The target is the cyanophage baseplate Pam3 plug gp18 domain-containing protein, or possibly one domain of it: MGISTIPLRAIASQSVNVILAGQPCTIDLRQRGGRQYLSLSLNGTPICQGVLLVNRSAIVRAAYTGFIGDIAVIDTQGDDAPEYTGWGTRWFLAFNDAV

The starting design is a 70-residue minibinder: MKLVILFMVEDKNGELILIFIEKDENGKFRARYAKRKNGEDSEPKEISLDEAKKLLDKADLKEEYEEVLQ

Predicted starting complex, target first:
């Protein structure tokens, strides 16, 4: 069992390359209409796009996608959707390989 | 059916919806739709591709689904 955080910068738009459970991934975060949206690619192949980030909702489900594990937002100070200025302080993007 | 991509967006009432873009054995695209409430998803139901596009247009995801549906 392992839960880890994906390192993010507190900026409106970013692309992060990480290896999650042996899976080479690109996570793109974009700001639209005051909200943060996530897209995930595995080995350069899109898995999900336009995922509106809300607190604690599992983003990827293996039954839908074949992706090993899942990603979720954790708000450490409340129950609100993430704001980009709070990445790495209030809101964290977590990966759980046991799902 | 094979899943091509999953979109997850907010509907007009603030609830999360999932839009599955899939390809059948004949290579034709279809869309399915589900709602997520309290971390639980309803059974996905087929919707027209046009209705899926309307939902994605409202979420500003036109470029994204156009790339998928090429």
């Amino acid at each position: 069992m392992g839960i880890s955080t994906i390192p993010l910068r507190a900026i409106a738009s970013q692309s992060v390359n990480v290896i999650l459970a042996g899976q080479p991934c690109t996570i793109d975060l974009r700001q639209r209409g005051g909200r943060q949206y996530l897209s995930l690619s595995l080995n350069g192949t899109p898995i999900c796009q336009g995922v509106l980030l809300v607190n604690r909702s599992a983003i990827v489900r293996a039954a839908y996608t074949g992706f090993i594990g899942d990603i979720a937002v954790i708000d450490t100070q409340g129950d609100d959707a993430p704001e980009y200025t709070g990445w790495g302080t209030r809101w964290f993007l977590a990966f759980n390989d046991a799902v | 059916m094979k899943l091509v991509i999953l979109f997850m967006v907010e509907d007009k009432n603030g609830e999360l919806i999932l839009i599955f873009i899939e390809k059948d054995e004949n290579g034709k695209f279809r869309a399915r739709y589900a709602k997520r409430k309290n971390g639980e998803d309803s059974e996905p139901k087929e919707i027209s591709l046009d209705e899926a596009k309307k939902l994605l247009d409202k979420a500003d995801l036109k470029e994204e689904y156009e790339e998928v549906l090429q």

The site centres on target residues Thr45 to Leu52, a strand running into a loop. Around it lie Arg32, Arg35 and Tyr37 in strands, a loop stretch from Val54 to Arg61, and the helical Tyr64 and Thr65.

Every structure and every effect on binding here comes from a computer prediction, and none is measured. Each mutant is compared with the parent, meaning the best design so far. The first parent is the starting design, which cannot be placed reliably on the target, so its contacts are unknown.

## Mutant 1: position 60

This mutant has glycine in place of Asp60, in a binder loop. The substitution is predicted to be tolerated, with no real gain, so the parent stays. Gly60 is modelled with a backbone hydrogen bond to target Arg32, an interaction that needs no side chain.

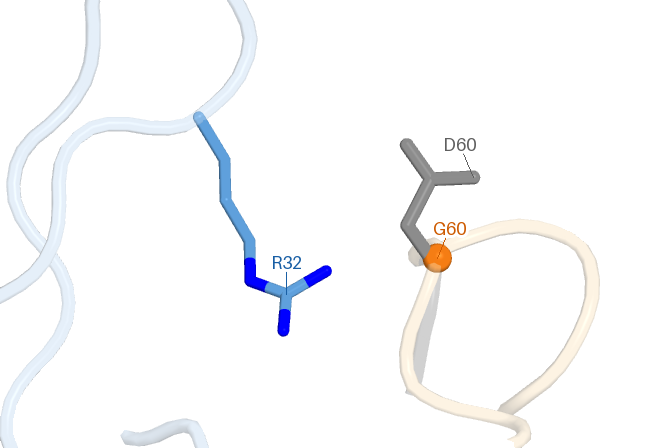
Glycine in place of Asp60 near target Arg32, with the old side chain gray, the new one orange and target residues blue. Each close-up shows one of several predicted models, with close polar atoms joined by dashes; the description keeps to bonds found in a majority of the models.

## Mutant 2: positions 20 and 41

Serine goes in place of Phe20, in the binder's second strand, and tyrosine in place of Asp41, in a loop. The calculation disfavors the pair. The binding mode stays uncertain, and this mutant alone cannot separate the loss of an aromatic ring from the loss of a charge.

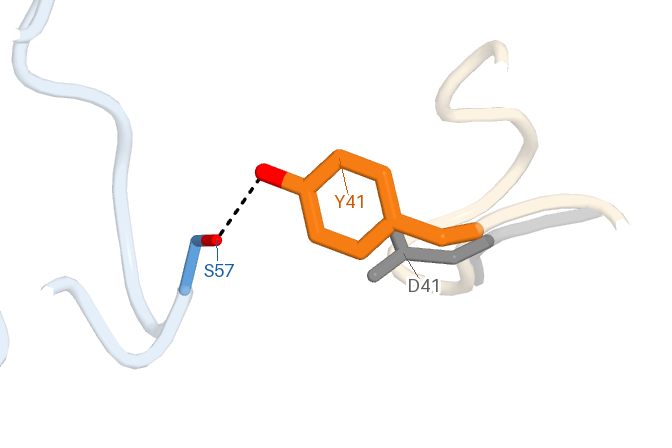
Tyrosine in place of Asp41 with target Ser57, the old binder laid onto the new pose.

## Mutant 3: position 18

Isoleucine in place of Leu18 moves the branch point of a hydrophobic side chain in the second strand. The predicted effect is neutral, and the parent is kept. Size and polarity are conserved, and the binder still has no settled position.

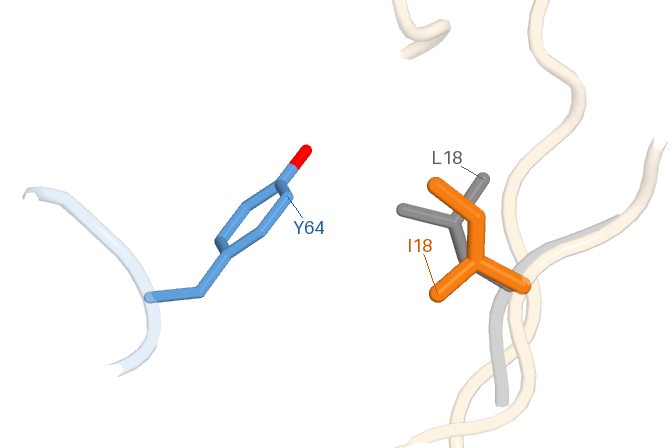
Isoleucine in place of Leu18, with target Tyr64.

## Mutant 4: position 41

Tyrosine in place of Asp41 now appears on its own. It is predicted to be damaging, although no dependable contacts show why. This substitution could therefore account for the result of mutant 2, leaving the effect of serine at position 20 unknown.

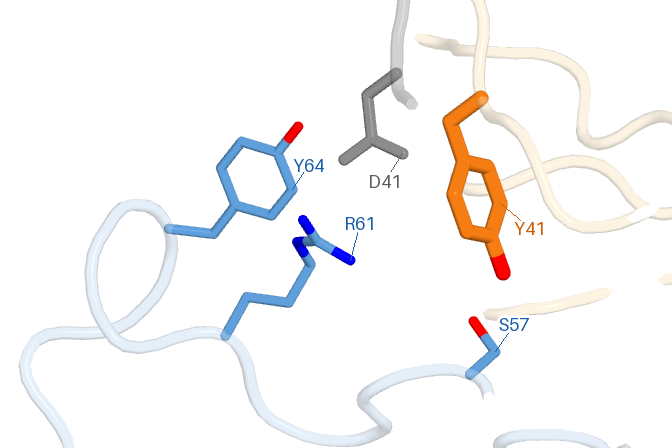
Tyrosine in place of Asp41, with target Ser57, Arg61 and Tyr64.

## Mutant 5: positions 61 and 64

The binder's second helix takes methionine in place of Leu61 and arginine in place of Glu64. Together they are predicted to destabilize the complex. An added positive charge may suit this arginine-rich site poorly, but the pose is unresolved and either substitution could be responsible.

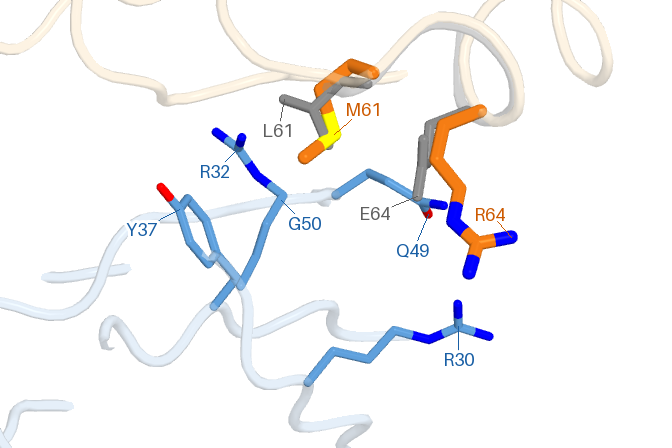
Methionine in place of Leu61 and arginine in place of Glu64, with target Arg30, Arg32, Tyr37, Gln49 and Gly50.

## Mutant 6: position 36

Serine in place of Arg36 removes a long, positive side chain from the binder's third strand. The calculation is indifferent, so the parent remains. Dropping this charge is not enough to define a binding mode.

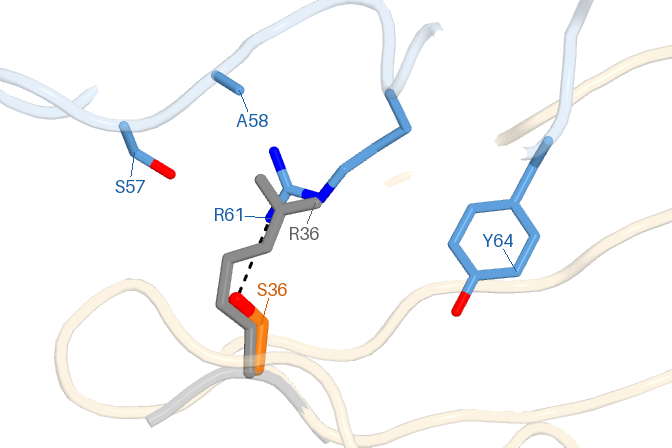
Serine in place of Arg36, with target Ser57, Ala58, Arg61 and Tyr64.

## Mutant 7: positions 10 and 36

This mutant combines tryptophan in place of Glu10, in the first strand, with glutamate in place of Arg36. The combination is predicted to be damaging, and no trustworthy pose emerges. Serine is tolerated at position 36, but glutamate is a different proposition, so the tryptophan cannot be singled out.

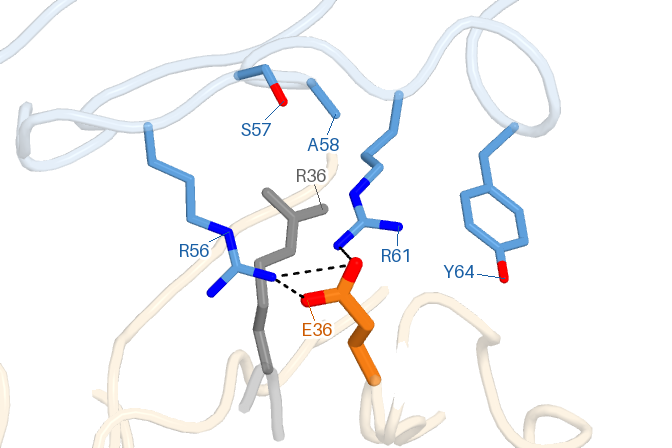
Glutamate in place of Arg36, with target Arg56, Ser57, Ala58, Arg61 and Tyr64.

## Mutant 8: positions 16 and 64

Valine goes in place of Leu16, in the second strand, and leucine in place of Glu64. The pair is disfavored by the calculation, with the interface still undefined. Both mutants that remove Glu64 fare worse, which hints that the acid is useful, though each carries another substitution.

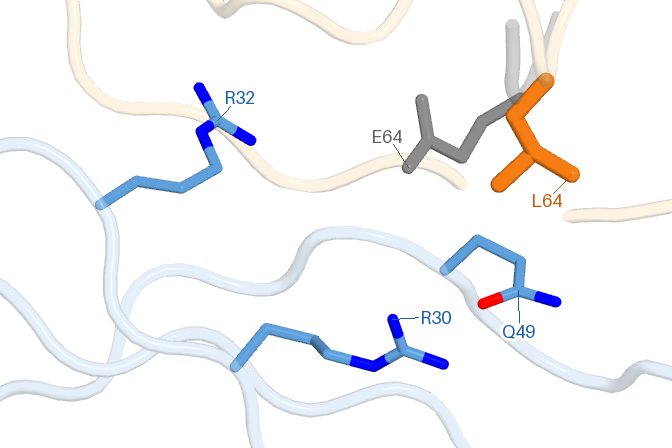
Leucine in place of Glu64, with target Arg30, Arg32 and Gln49.

## Mutant 9: position 18

Phenylalanine in place of Leu18 puts an aromatic ring on the second strand. The prediction is a less stable complex. Since isoleucine is tolerated, the ring may be too bulky, but there are no reliable contacts to confirm that.

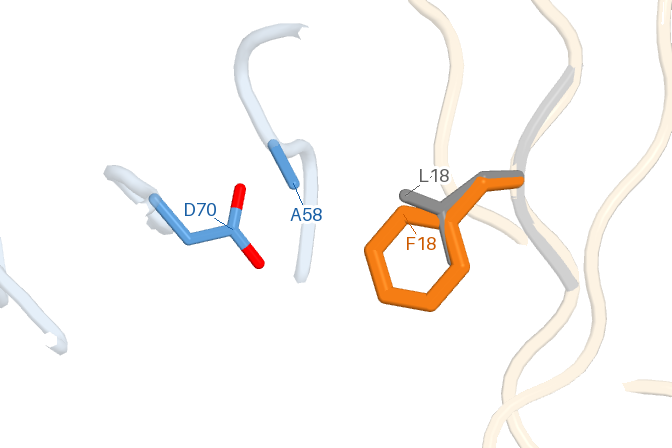
Phenylalanine in place of Leu18 with target Ala58 and Asp70, the old binder laid onto the new pose.

## Mutant 10: position 16

Asparagine in place of Leu16 swaps a hydrocarbon side chain for an amide of similar size. This is predicted to be damaging, and the placement remains unclear. Asparagine is polar and a poor strand former, and either property could matter.

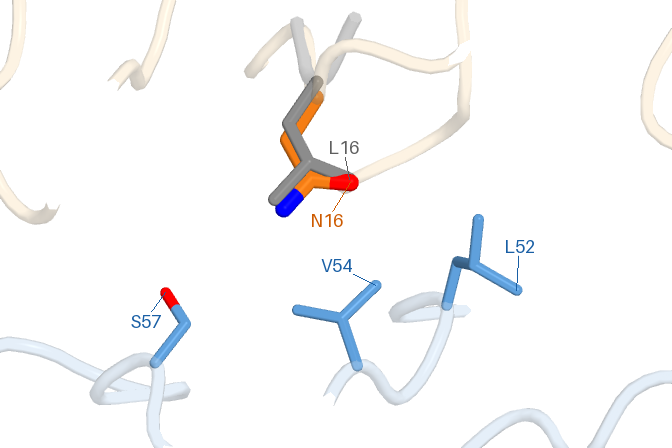
Asparagine in place of Leu16, with target Leu52, Val54 and Ser57.

## Mutant 11: position 60

Here the loop has serine in place of Asp60. Predicted binding is about the same, with no clear pose, and the parent is unchanged. As with glycine, a small neutral residue seems an acceptable replacement for the acid.

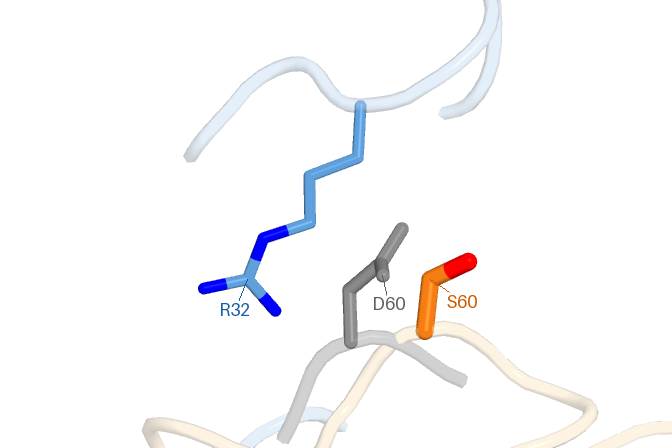
Serine in place of Asp60, with target Arg32.

## Mutant 12: positions 20 and 61

Proline in place of Phe20 comes with isoleucine in place of Leu61. The calculation disfavors this mutant and cannot position it with confidence. Proline can disrupt the middle of a strand, and beta-branched isoleucine suits a helix less than leucine does, so both are plausible causes.

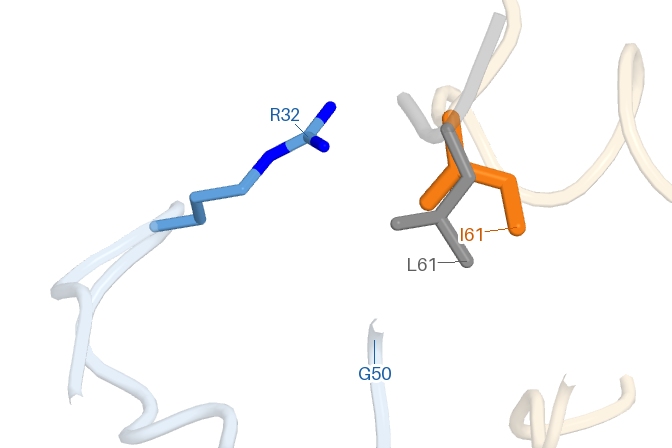
Isoleucine in place of Leu61, with target Arg32 and Gly50.

## Mutant 13: position 20

Leucine in place of Phe20 keeps this strand position hydrophobic while trimming its bulk. The substitution is predicted to be advantageous, and this mutant becomes the parent.

The binder now has a well-defined pose, with Leu20 resting against target Tyr64. A likely reading is that leucine fits beside that ring better than phenylalanine, while offering a hydrophobic surface and strand compatibility that serine and proline would not both supply.

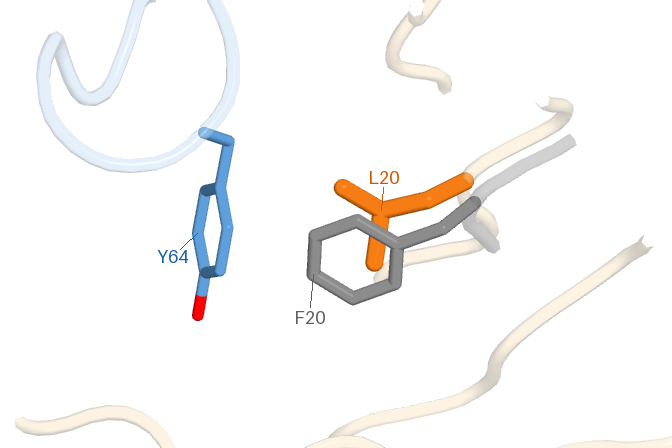
Leucine in place of Phe20, with target Tyr64.

## Mutant 14: position 60

Lysine goes in place of Asp60, which in the new parent forms a salt bridge and a backbone hydrogen bond with target Arg32. The substitution is predicted to destabilize the complex severely, and the defined pose is lost. Glycine and serine are tolerated on the starting design, so repulsion between lysine and that arginine is a likelier cause than the missing acid alone.

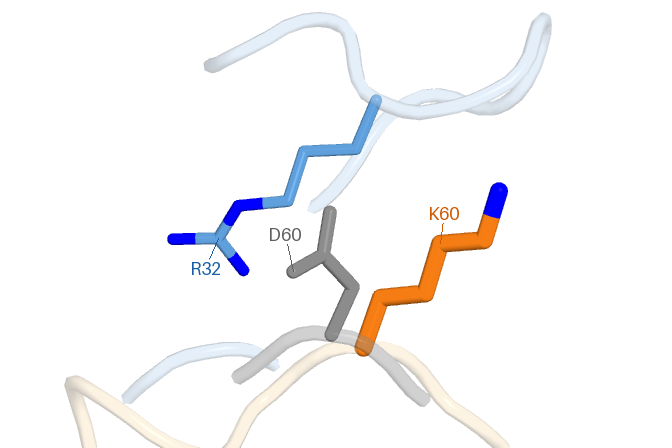
Lysine in place of Asp60, with target Arg32.

## Mutant 15: position 18

Isoleucine in place of Leu18 returns, now on a parent in which the leucine only grazes target Tyr64. It is predicted to be tolerated, and is not carried forward.

Ile18 makes the same marginal contact. Elsewhere, binder Leu6 shifts from target Val51 and Val60 to Tyr64, and binder Leu61 meets target Gly50, with no evident net benefit.

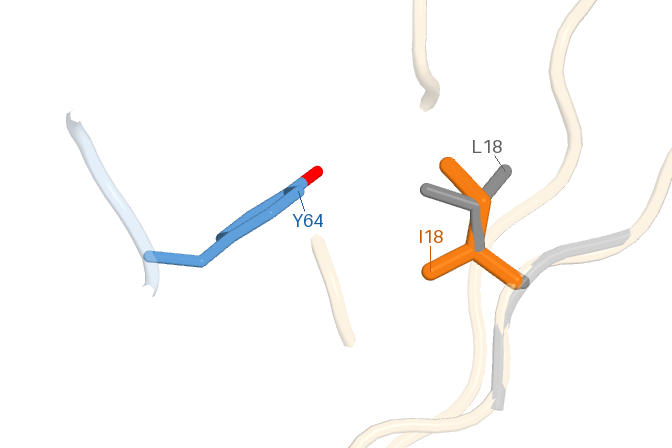
Isoleucine in place of Leu18, with target Tyr64.

## Mutant 16: positions 4 and 8

This mutant has proline in place of Val4 and glutamine in place of Met8. Val4, in the loop before the first strand, brushes target Pro46, Ile47, Tyr64 and Thr65. Met8, within that strand, pairs its backbone with target Gly50 and Leu52 and lies against Val51. The calculation favors the combination, and both substitutions pass into the parent.

Gln8 keeps the methionine's contacts and adds hydrogen bonds to target Arg61 and the backbone of target Leu52. Pro4 only lightly touches target Ile47 and Tyr64. Binder Met1, Ile5 and Leu18 gain packing on target Pro46, Ile47 and Arg61, respectively. In exchange, binder Leu6 loses its backbone bond to target Ile47, binder Asp41 its hydrogen bond to target Tyr64, and binder Glu64 its salt bridge to target Arg30.

Glutamine is an appealing explanation, since it has roughly methionine's reach with a polar tip, but the proline's share cannot be separated out.

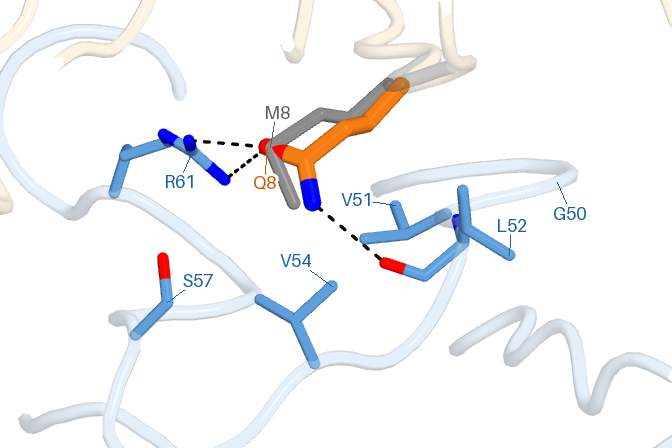
Glutamine in place of Met8, with target Gly50, Val51, Leu52, Val54, Ser57 and Arg61.

## Mutant 17: position 60

Glycine goes in place of Asp60, which in this parent holds target Arg32 through a backbone hydrogen bond. The predicted effect is negligible, so the parent keeps its aspartate. Gly60 preserves that bond, which probably explains the tolerance, and binder Glu64 regains its salt bridge to target Arg30.

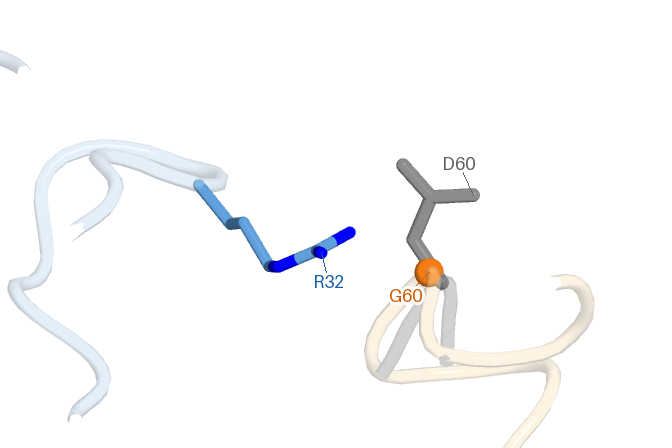
Glycine in place of Asp60, with target Arg32.

## Mutant 18: position 6

The first strand takes proline in place of Leu6, a residue that pairs its backbone with target Gln49 and leans on target Val60 and Arg61. This is predicted to stabilize the complex greatly, and the mutant becomes the parent.

Pro6 sits against target Cys48 and Thr65 and keeps the backbone bond to Gln49. Binder Met1, Leu18 and Ala59 gain packing on target Thr45, Tyr64 and Tyr37, respectively, while binder Glu64 stops packing on target Gln49.

Proline has no backbone NH to donate, but its carbonyl can still accept a hydrogen bond, and this position's bond to target Ile47 is already absent in the parent. The compact ring probably lets the binder settle more snugly and may also stiffen the start of the strand.

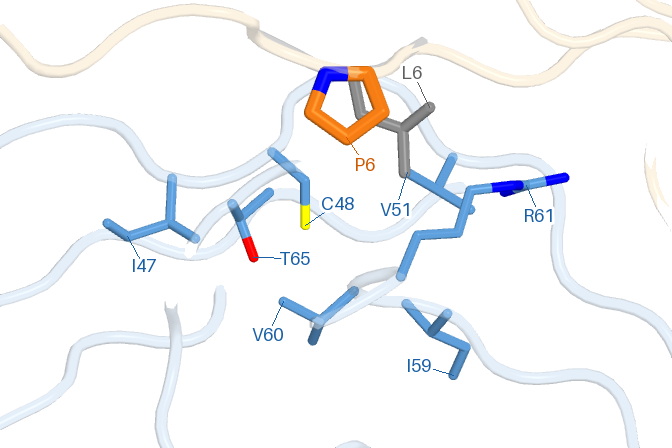
Proline in place of Leu6, with target Ile47, Cys48, Val51, Ile59, Val60, Arg61 and Thr65.

## Mutant 19: position 41

Tyrosine goes in place of Asp41, which now forms a salt bridge with target Arg61. The substitution is predicted to be damaging and is dropped.

Tyr41 lies against that arginine but cannot offset its charge. Binder Arg36 loses its hydrogen bond to the backbone of target Ala58, and binder Pro44 comes off target Tyr64. Arg36 also moves away from the like charge of target Arg61, but any relief seems insufficient. The lost salt bridge and the added bulk are the likely costs, consistent with mutant 4.

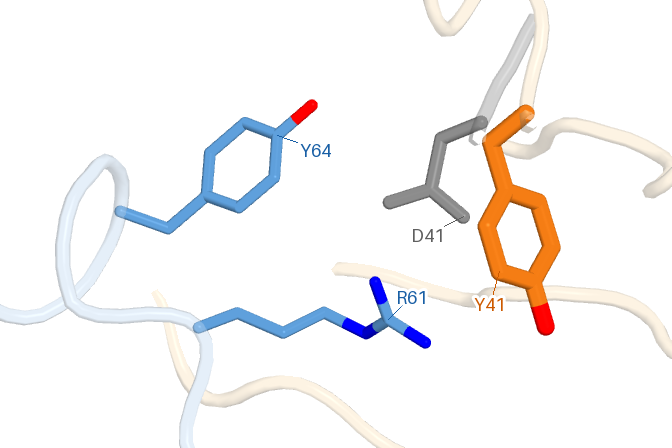
Tyrosine in place of Asp41, with target Arg61 and Tyr64.

## What the target wants

The best design is mutant 18, which carries Pro4, Pro6, Gln8 and Leu20. It has a confidently modelled interface and is predicted to bind far better than the starting design: MKLPIPFQVEDKNGELILILIEKDENGKFRARYAKRKNGEDSEPKEISLDEAKKLLDKADLKEEYEEVLQ

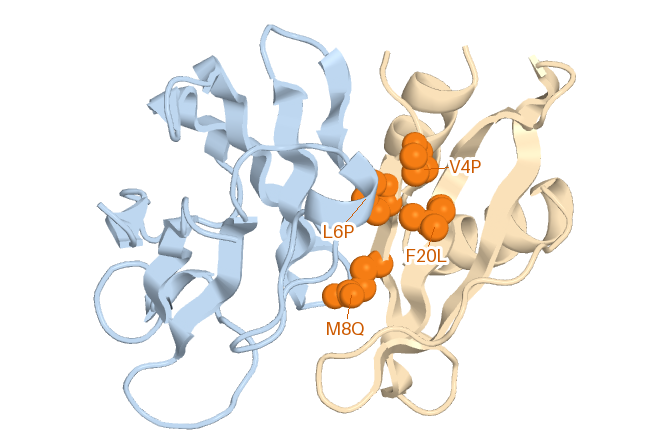
The final complex, with the target pale blue, the binder pale orange and the side chains that differ from the start as orange spheres.

The predictions favor a binder strand that pairs its backbone with target Gln49, Gly50 and Leu52, flanked by packing from binder Ile5 and Phe7. Position 6 does best with proline, against target Cys48 and Thr65. Glutamine at position 8 supplies both packing and hydrogen bonds, though it is only tested together with Pro4.

Around target Tyr64, the calculation prefers medium-sized aliphatic side chains, with leucine at binder position 20 and leucine or isoleucine at 18. Phenylalanine does less well at both. Binder Leu16 covers target Val54, and asparagine there is disfavored.

The target's arginines are met by binder acids, with Asp41 at Arg61, Glu10 at Arg35, and Asp60 and Glu64 at Arg32. The case for Asp41 is the strongest, since the glutamates are never changed alone and position 60 also accepts small neutral residues. The predictions argue against tyrosine at binder position 41 and, most strongly, against lysine at position 60, facing target Arg32.